# Designing a nanobody against mannose-6-phosphate isomerase

The target is mannose-6-phosphate isomerase from Pseudomonadota: MLIRNYLDTPAIEKTIHDGEGLIKSRKLFGAEDFATNLRYVAQTELPPGASIGFHAHADAREEVYVIQYGTGRVRIDDQERPVRTGDVIVTHVGESHGLFNDSAAPLGVFVFWVAKQAEPSCG

The starting nanobody, numbered sequentially along its chain, is: QLQLVESGGGLVQAGGSMRLSCAASGSIRGYLMGWHRQAPGKQRELVAAIRGEYTDYDDSVKGRFTISRDNTKNTVYLQMNSLKVEDTAVYYCARLRLTFDGPTYWGQGTQVTVSS

In silico complex, binder last:
């Protein structure tokens, strides 16, 4: 049984994908914890003005943001829109995305991603 | 081109108080305003932010620092109480971007030095 509470996980302050400001990341599970293609589960908190920088992934994956608390803005490819508590945002394989806190309150998000089925190595 | 000018910095003994002011050359109404600081050898970090009636603080300053604003004077304040040597830094006022591609405007900074 794997149970972890993000409130008991120390945050690591870092810049993510060349975004603005230091954000608090709490990794709960990594690839070693799963038998499927689920690779990552974390809670991330963006202070006011901070961002997960706009980026694309080199590998094929789908990424999900679940807005836990607060408000902000998401960008996926060429579209940008507001997000609020309870929103679930999917970034499909090949899309670029970022998340930005334009408010004076913390923005909390659960992040997880699933790799597209592992391909046999060609090299 | 928005300009931000900080004032009120200087030398203060530990345990003392200081108030910083940030005068903007244009409207701050509706914008996300912040105070940041940069100590020698460290990255610039957010200290406090305000937008409308909402405020947020870095954990290291909660209960000691208060951010406020006067929209009619286009001015943002940082009241700093119970100052510690660790609060020594250059303090910057900012009007933070509200979009991914939007500008952030920074002041030139004001030095705050807390002596033991």

All structures and binding effects described here are plausible predictions, not measurements.

## CDR2 and the middle of CDR3

Round 1 makes D56Y+T99S, and predicted affinity increases. Binder Asp56 rests against target Pro48 and Pro106; Tyr56 keeps both and adds Pro47. Binder residue 99 only grazes target Glu80 and Phe100, before and after. Aromatic rings stack well on proline, so the tyrosine is the likelier contributor, although the substitutions come together. This design becomes the parent sequence, the running best on which new substitutions are made.

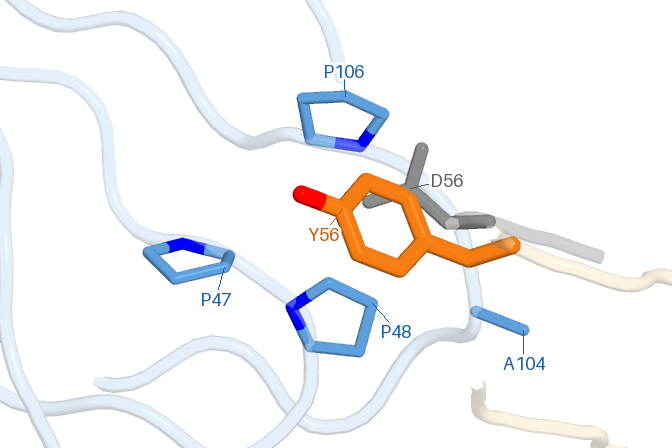
D56Y beside target Pro47, Pro48 and Pro106, with the old side chain gray, the new one orange and target residues blue. In every panel, a dashed line is a polar contact in that particular model; only those that persist from model to model count as bonds in the text.

In round 2, F100D, predicted affinity decreases sharply. Binder Phe100 lies against target Val74, Arg75, Glu80, Gly98, Leu99 and Phe100, whereas the aspartate variant cannot be placed reliably. A short, charged side chain probably cannot cover these strands as a ring does. The parent sequence stays.

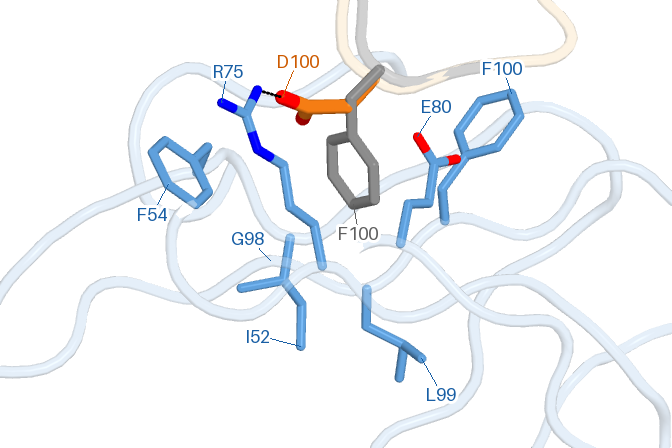
F100D near target Phe54, Arg75, Glu80 and Phe100.

Round 3, Y56D+L98I+T104D, is far inferior by the score and is discarded. In the parent sequence, Tyr56 covers the target prolines, Leu98 makes only glancing contact and Thr104 has no consistent partner. The variant has no dependable binding geometry. Losing the tyrosine ring may matter, but its effect cannot be separated from the others.

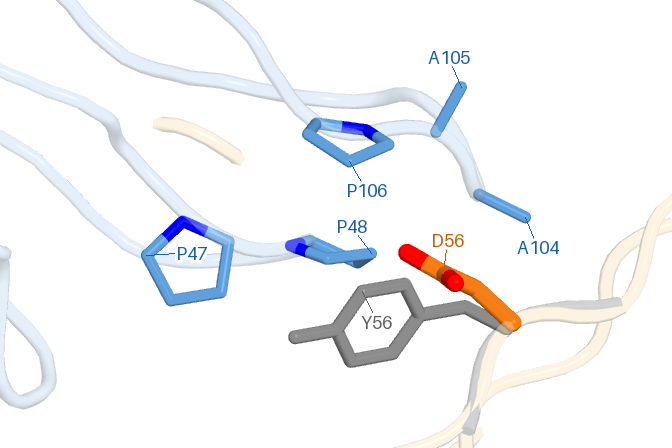
Y56D, overlaid on the earlier design's pose, near target Pro47, Pro48 and Pro106.

## CDR1 and CDR2 against the target loops

With L32F+Y54L in round 4, the modelled interface deteriorates greatly. Binder Leu32 touches target Pro48, Asp102, Ser103 and Ala104; Phe32 keeps only the last two, and binder Ala49 also loses target Pro48. Binder Leu54 sits more firmly on target Ala104 than Tyr54 does. The bulkier ring at 32 may push the binder away from the proline loop, though neither substitution is tested alone. Neither is kept.

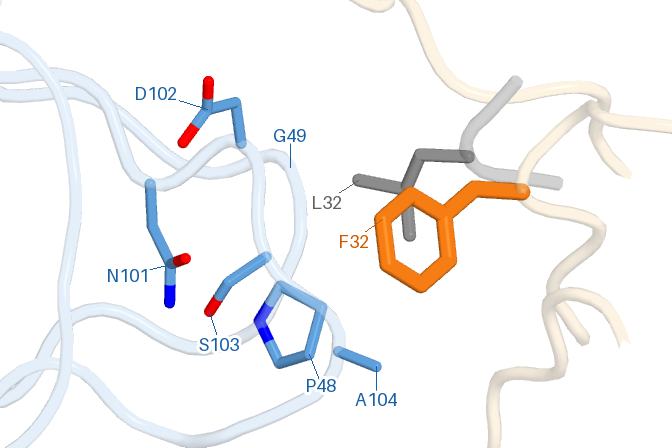
L32F among target Pro48, Asp102, Ser103 and Ala104.

Round 5 tries Y56T, and predicted affinity decreases. Binder Thr56 retains target Pro48 and Pro106 and gains a hydrogen bond to the backbone of target Ala104, but it no longer reaches Pro47. The new bond apparently does not replace the broad face of a ring, and Tyr56 remains.

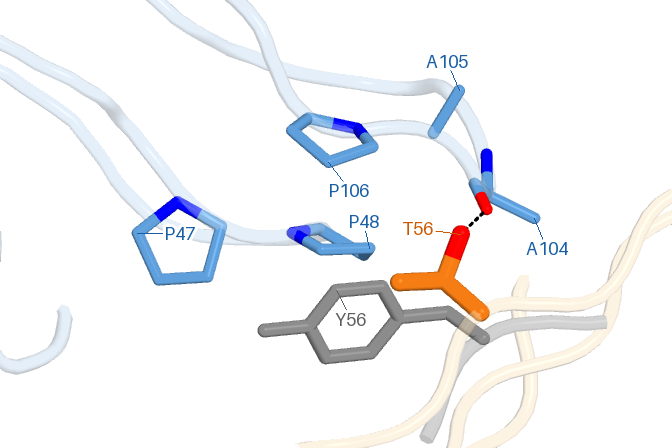
Y56T with target Pro47, Pro48, Ala104 and Pro106.

## CDR3 on the target strands, and the flanking loops

Round 6 combines L32S+R97E+F100Y and is far inferior by the score. In the parent sequence, Leu32 meets the target loops, Arg97 touches target Glu20 and binder Phe100 covers the strands. No reliable complex emerges for the variant, which is dropped. Shrinking the leucine and bringing an acid near target Glu20 are both plausible costs.

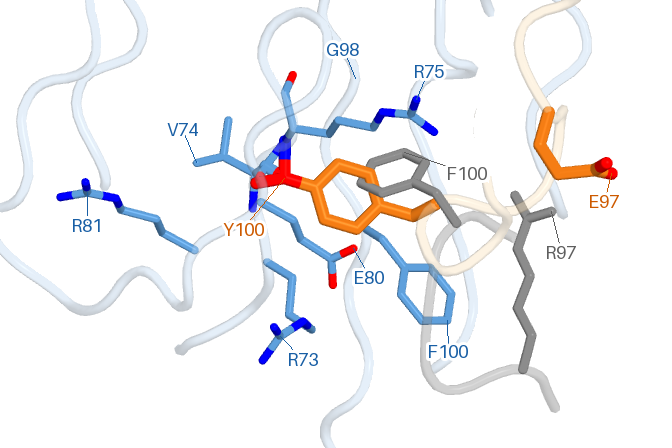
F100Y+R97E with target Arg73, Arg75, Glu80 and Phe100.

Round 7 brings L96E+F100Y, and predicted affinity decreases steeply. Binder Tyr100 loses target Val74 but adds Ser51, Gly53 and Phe54. It forms hydrogen bonds to the backbone of target Ile52, Leu99 and Phe100, plus a backbone hydrogen bond with Glu80. Binder Leu96 brushes target Pro48 and Gly49, while Glu96 brushes only Gly49. These richer contacts do not explain the loss, though partly burying a charge at 96 might. The parent sequence is unchanged.

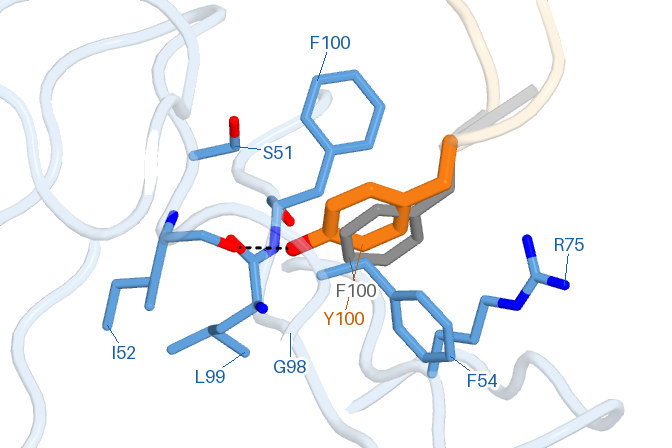
F100Y beside target Ser51, Ile52, Phe54, Leu99 and Phe100.

After L32D+Y56D+S99Y in round 8, the modelled interface deteriorates severely, and the variant is set aside. Binder Leu32 and Tyr56, which both lean on target Pro48, become acids, while the lightly engaged Ser99 becomes bulky. The new contacts cannot be read with confidence, but carboxylates are generally poor partners for nonpolar proline rings.

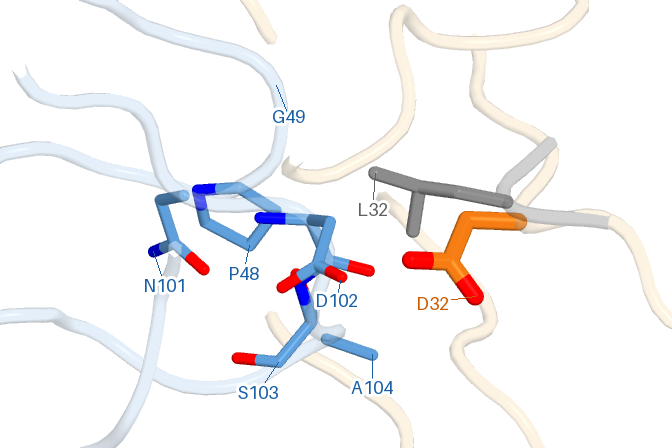
L32D, superimposed on the earlier design's pose, near target Pro48, Asp102 and Ala104.

R97Y, in round 9, is far inferior by the score. Binder Arg97 contacts target Glu20, whereas Tyr97 lies against target Phe100 instead. The likely cost is the loss of a positive charge near the glutamate, and arginine is retained.

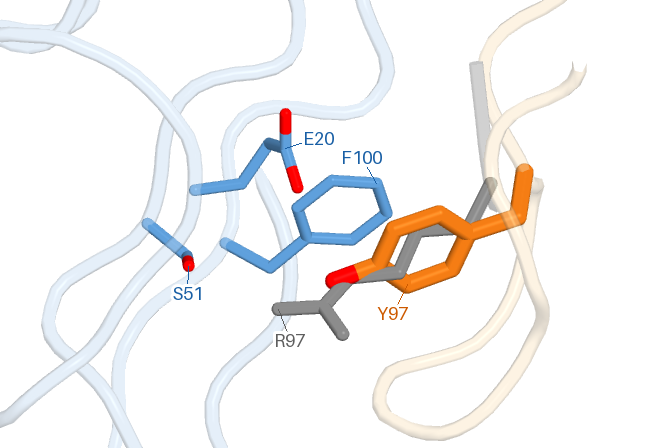
R97Y with target Glu20, Ser51 and Phe100.

Round 10 introduces R51L+L98R+F100W, and the modelled interface improves. Binder Trp100 exchanges target Val74 for Phe54 and keeps the other strand contacts. Binder Arg51 has a salt bridge to target Asp102 and a hydrogen bond to its backbone; Leu51 merely skims that loop, and binder Leu32 loses Asp102 too. Binder residue 98 stays peripheral. The larger indole may outweigh the lost polar contacts, but no variant isolates it. All three substitutions enter the parent sequence.

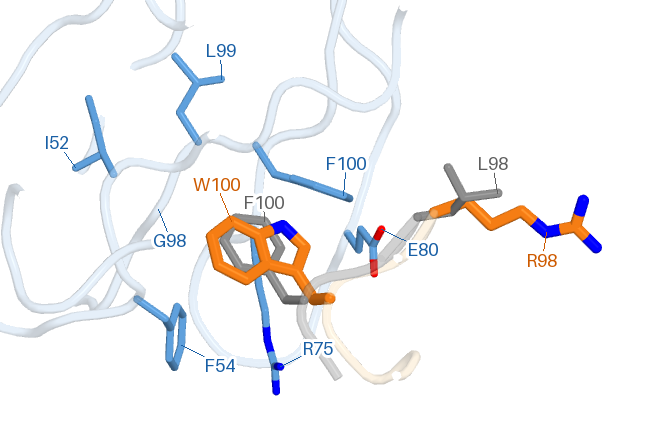
F100W+L98R near target Phe54, Arg75, Glu80 and Phe100.

## The proline patch and positions along CDR3

In round 11, Y56I, predicted affinity decreases greatly. Binder Tyr56 spans target Pro47, Pro48 and Pro106, while the isoleucine variant finds no convincing placement. Together with the threonine and aspartate variants, this suggests that the patch favors a flat ring and that hydrophobicity alone is insufficient. Tyrosine stays.

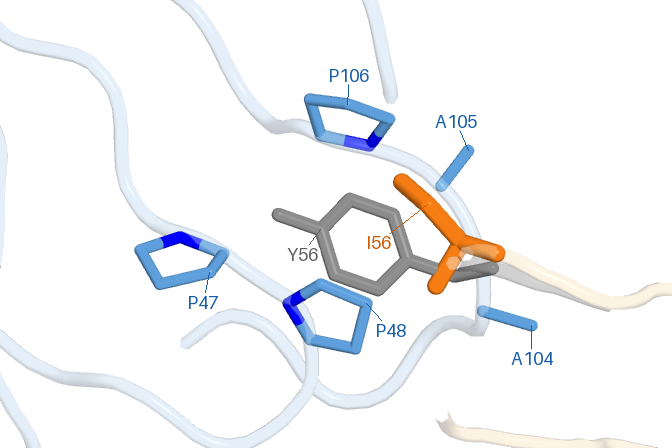
Y56I next to target Pro47, Pro48 and Pro106.

Round 12 makes R97K and leaves predicted affinity about the same. In the current parent sequence, Arg97 hydrogen-bonds to target Ser51 and rests on target Phe100; Lys97 keeps only the latter contact. Given the tyrosine result, positive charge seems to matter more than that hydrogen bond. The parent sequence keeps arginine.

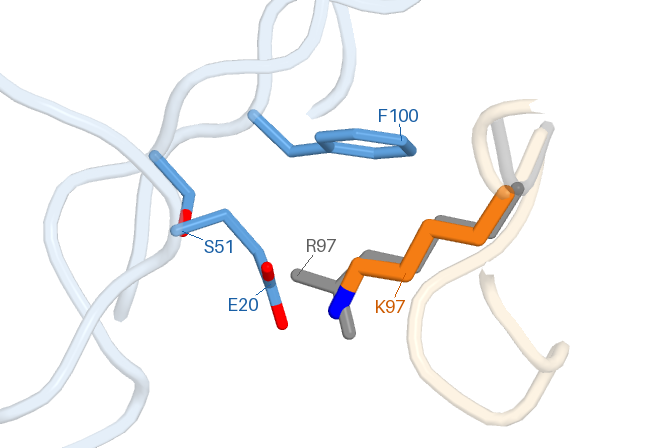
R97K beside target Glu20, Ser51 and Phe100.

With R97Y+W100I+D101L, round 13 is far inferior by the score and is not carried forward. The binder gives up the charge of Arg97, the ring of Trp100 and the salt bridge from Asp101 to target Arg75, and no trustworthy complex results. R97Y is already costly alone in round 9, so little can be concluded about the other two.

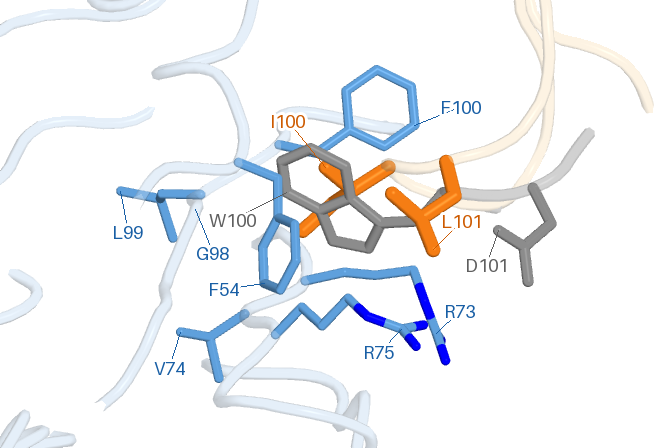
W100I+D101L with target Phe54, Arg75 and Phe100.

Round 14 tests L96H, and predicted affinity increases. Binder Leu96 hardly reaches target Gly49, but His96 settles against it. Binder Arg97 also gains a salt bridge to target Glu20, and binder Thr104 gains a hydrogen bond to the same residue. Glycine leaves its backbone accessible to a flat imidazole, and this fit may position the rest of CDR3. His96 joins the parent sequence.

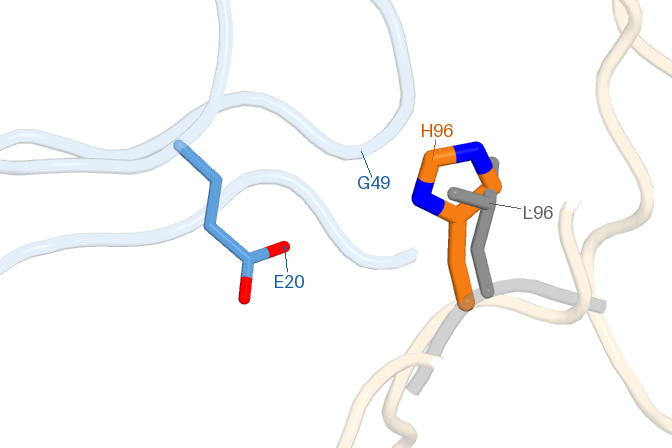
L96H near target Glu20 and Gly49.

Under T55S+R98G+S99D in round 15, the modelled interface deteriorates. All three binder positions touch the target only lightly, before and after. Elsewhere, binder Thr104 gains packing against target Glu20, but binder Trp100 loses its backbone hydrogen bond to target Glu80. Glycine may loosen the loop, or aspartate may repel that glutamate. The parent sequence stands.

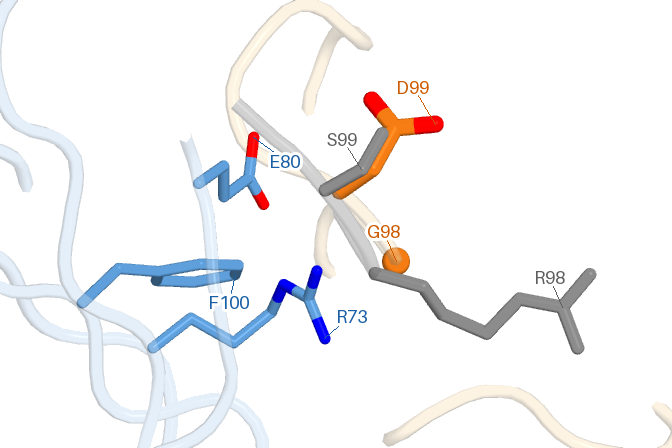
R98G+S99D with target Arg73, Glu80 and Phe100.

Round 16 makes S99I, and predicted affinity decreases sharply. Binder Ser99 only grazes target Arg73, Glu80 and Phe100, yet the variant cannot be positioned with confidence. Such light contacts do not account for the loss; a bulky, nonpolar residue may disturb the loop beside binder Trp100. Serine is kept.

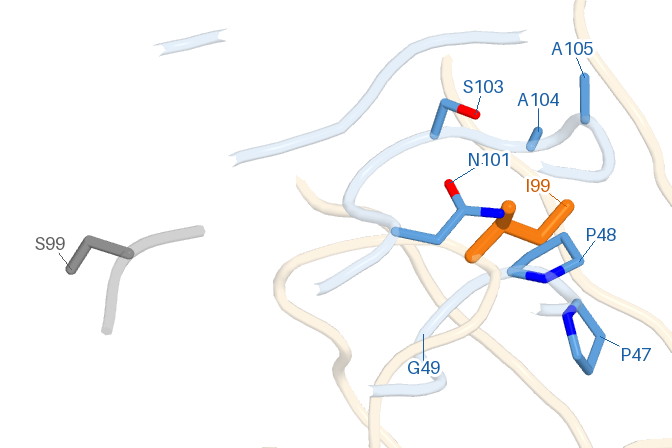
S99I, laid over the earlier design's pose, with target Pro48, Gly49, Asn101 and Ser103.

## The interface as a whole

The best design comes from round 14 and carries R51L+D56Y+L96H+L98R+T99S+F100W. It is far superior to the start by the score, and its interface is predicted with confidence.

Its sequence is: QLQLVESGGGLVQAGGSMRLSCAASGSIRGYLMGWHRQAPGKQRELVAAILGEYTYYDDSVKGRFTISRDNTKNTVYLQMNSLKVEDTAVYYCARHRRSWDGPTYWGQGTQVTVSS

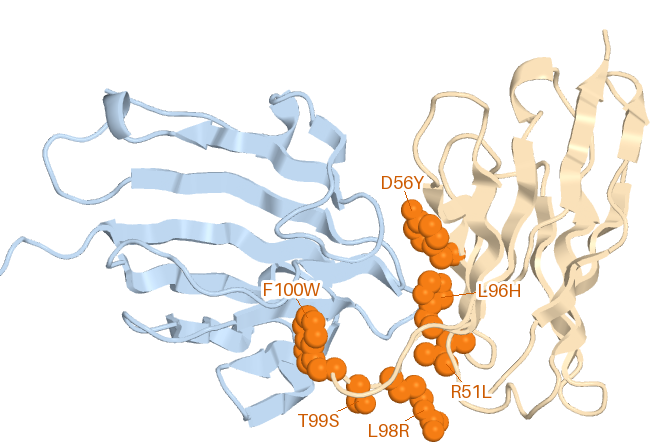
The whole final complex, with the target pale blue, the binder pale orange and side chains that differ from the start as orange spheres.

The predictions favor a binder with two aromatic anchors: tyrosine at 56 against target Pro48 and Pro106, and a large ring at 100, tryptophan in the best design, against target Phe54, Arg75, Glu80 and Gly98 through Phe100. Binder Leu32, Leu46 and Ala49 add nonpolar packing around target Pro48, and histidine at 96 suits target Gly49. Complementary charges complete the modelled site, with arginine or lysine at binder position 97 near target Glu20, and binder Asp101 paired with target Arg75.

The predictions disfavor nonaromatic residues at binder position 56, aspartate at 100, tyrosine at 97 and isoleucine in place of the small Ser99. Replacing binder Leu32 or placing an acid at 96 also looks unfavorable, although that evidence comes only from combined substitutions.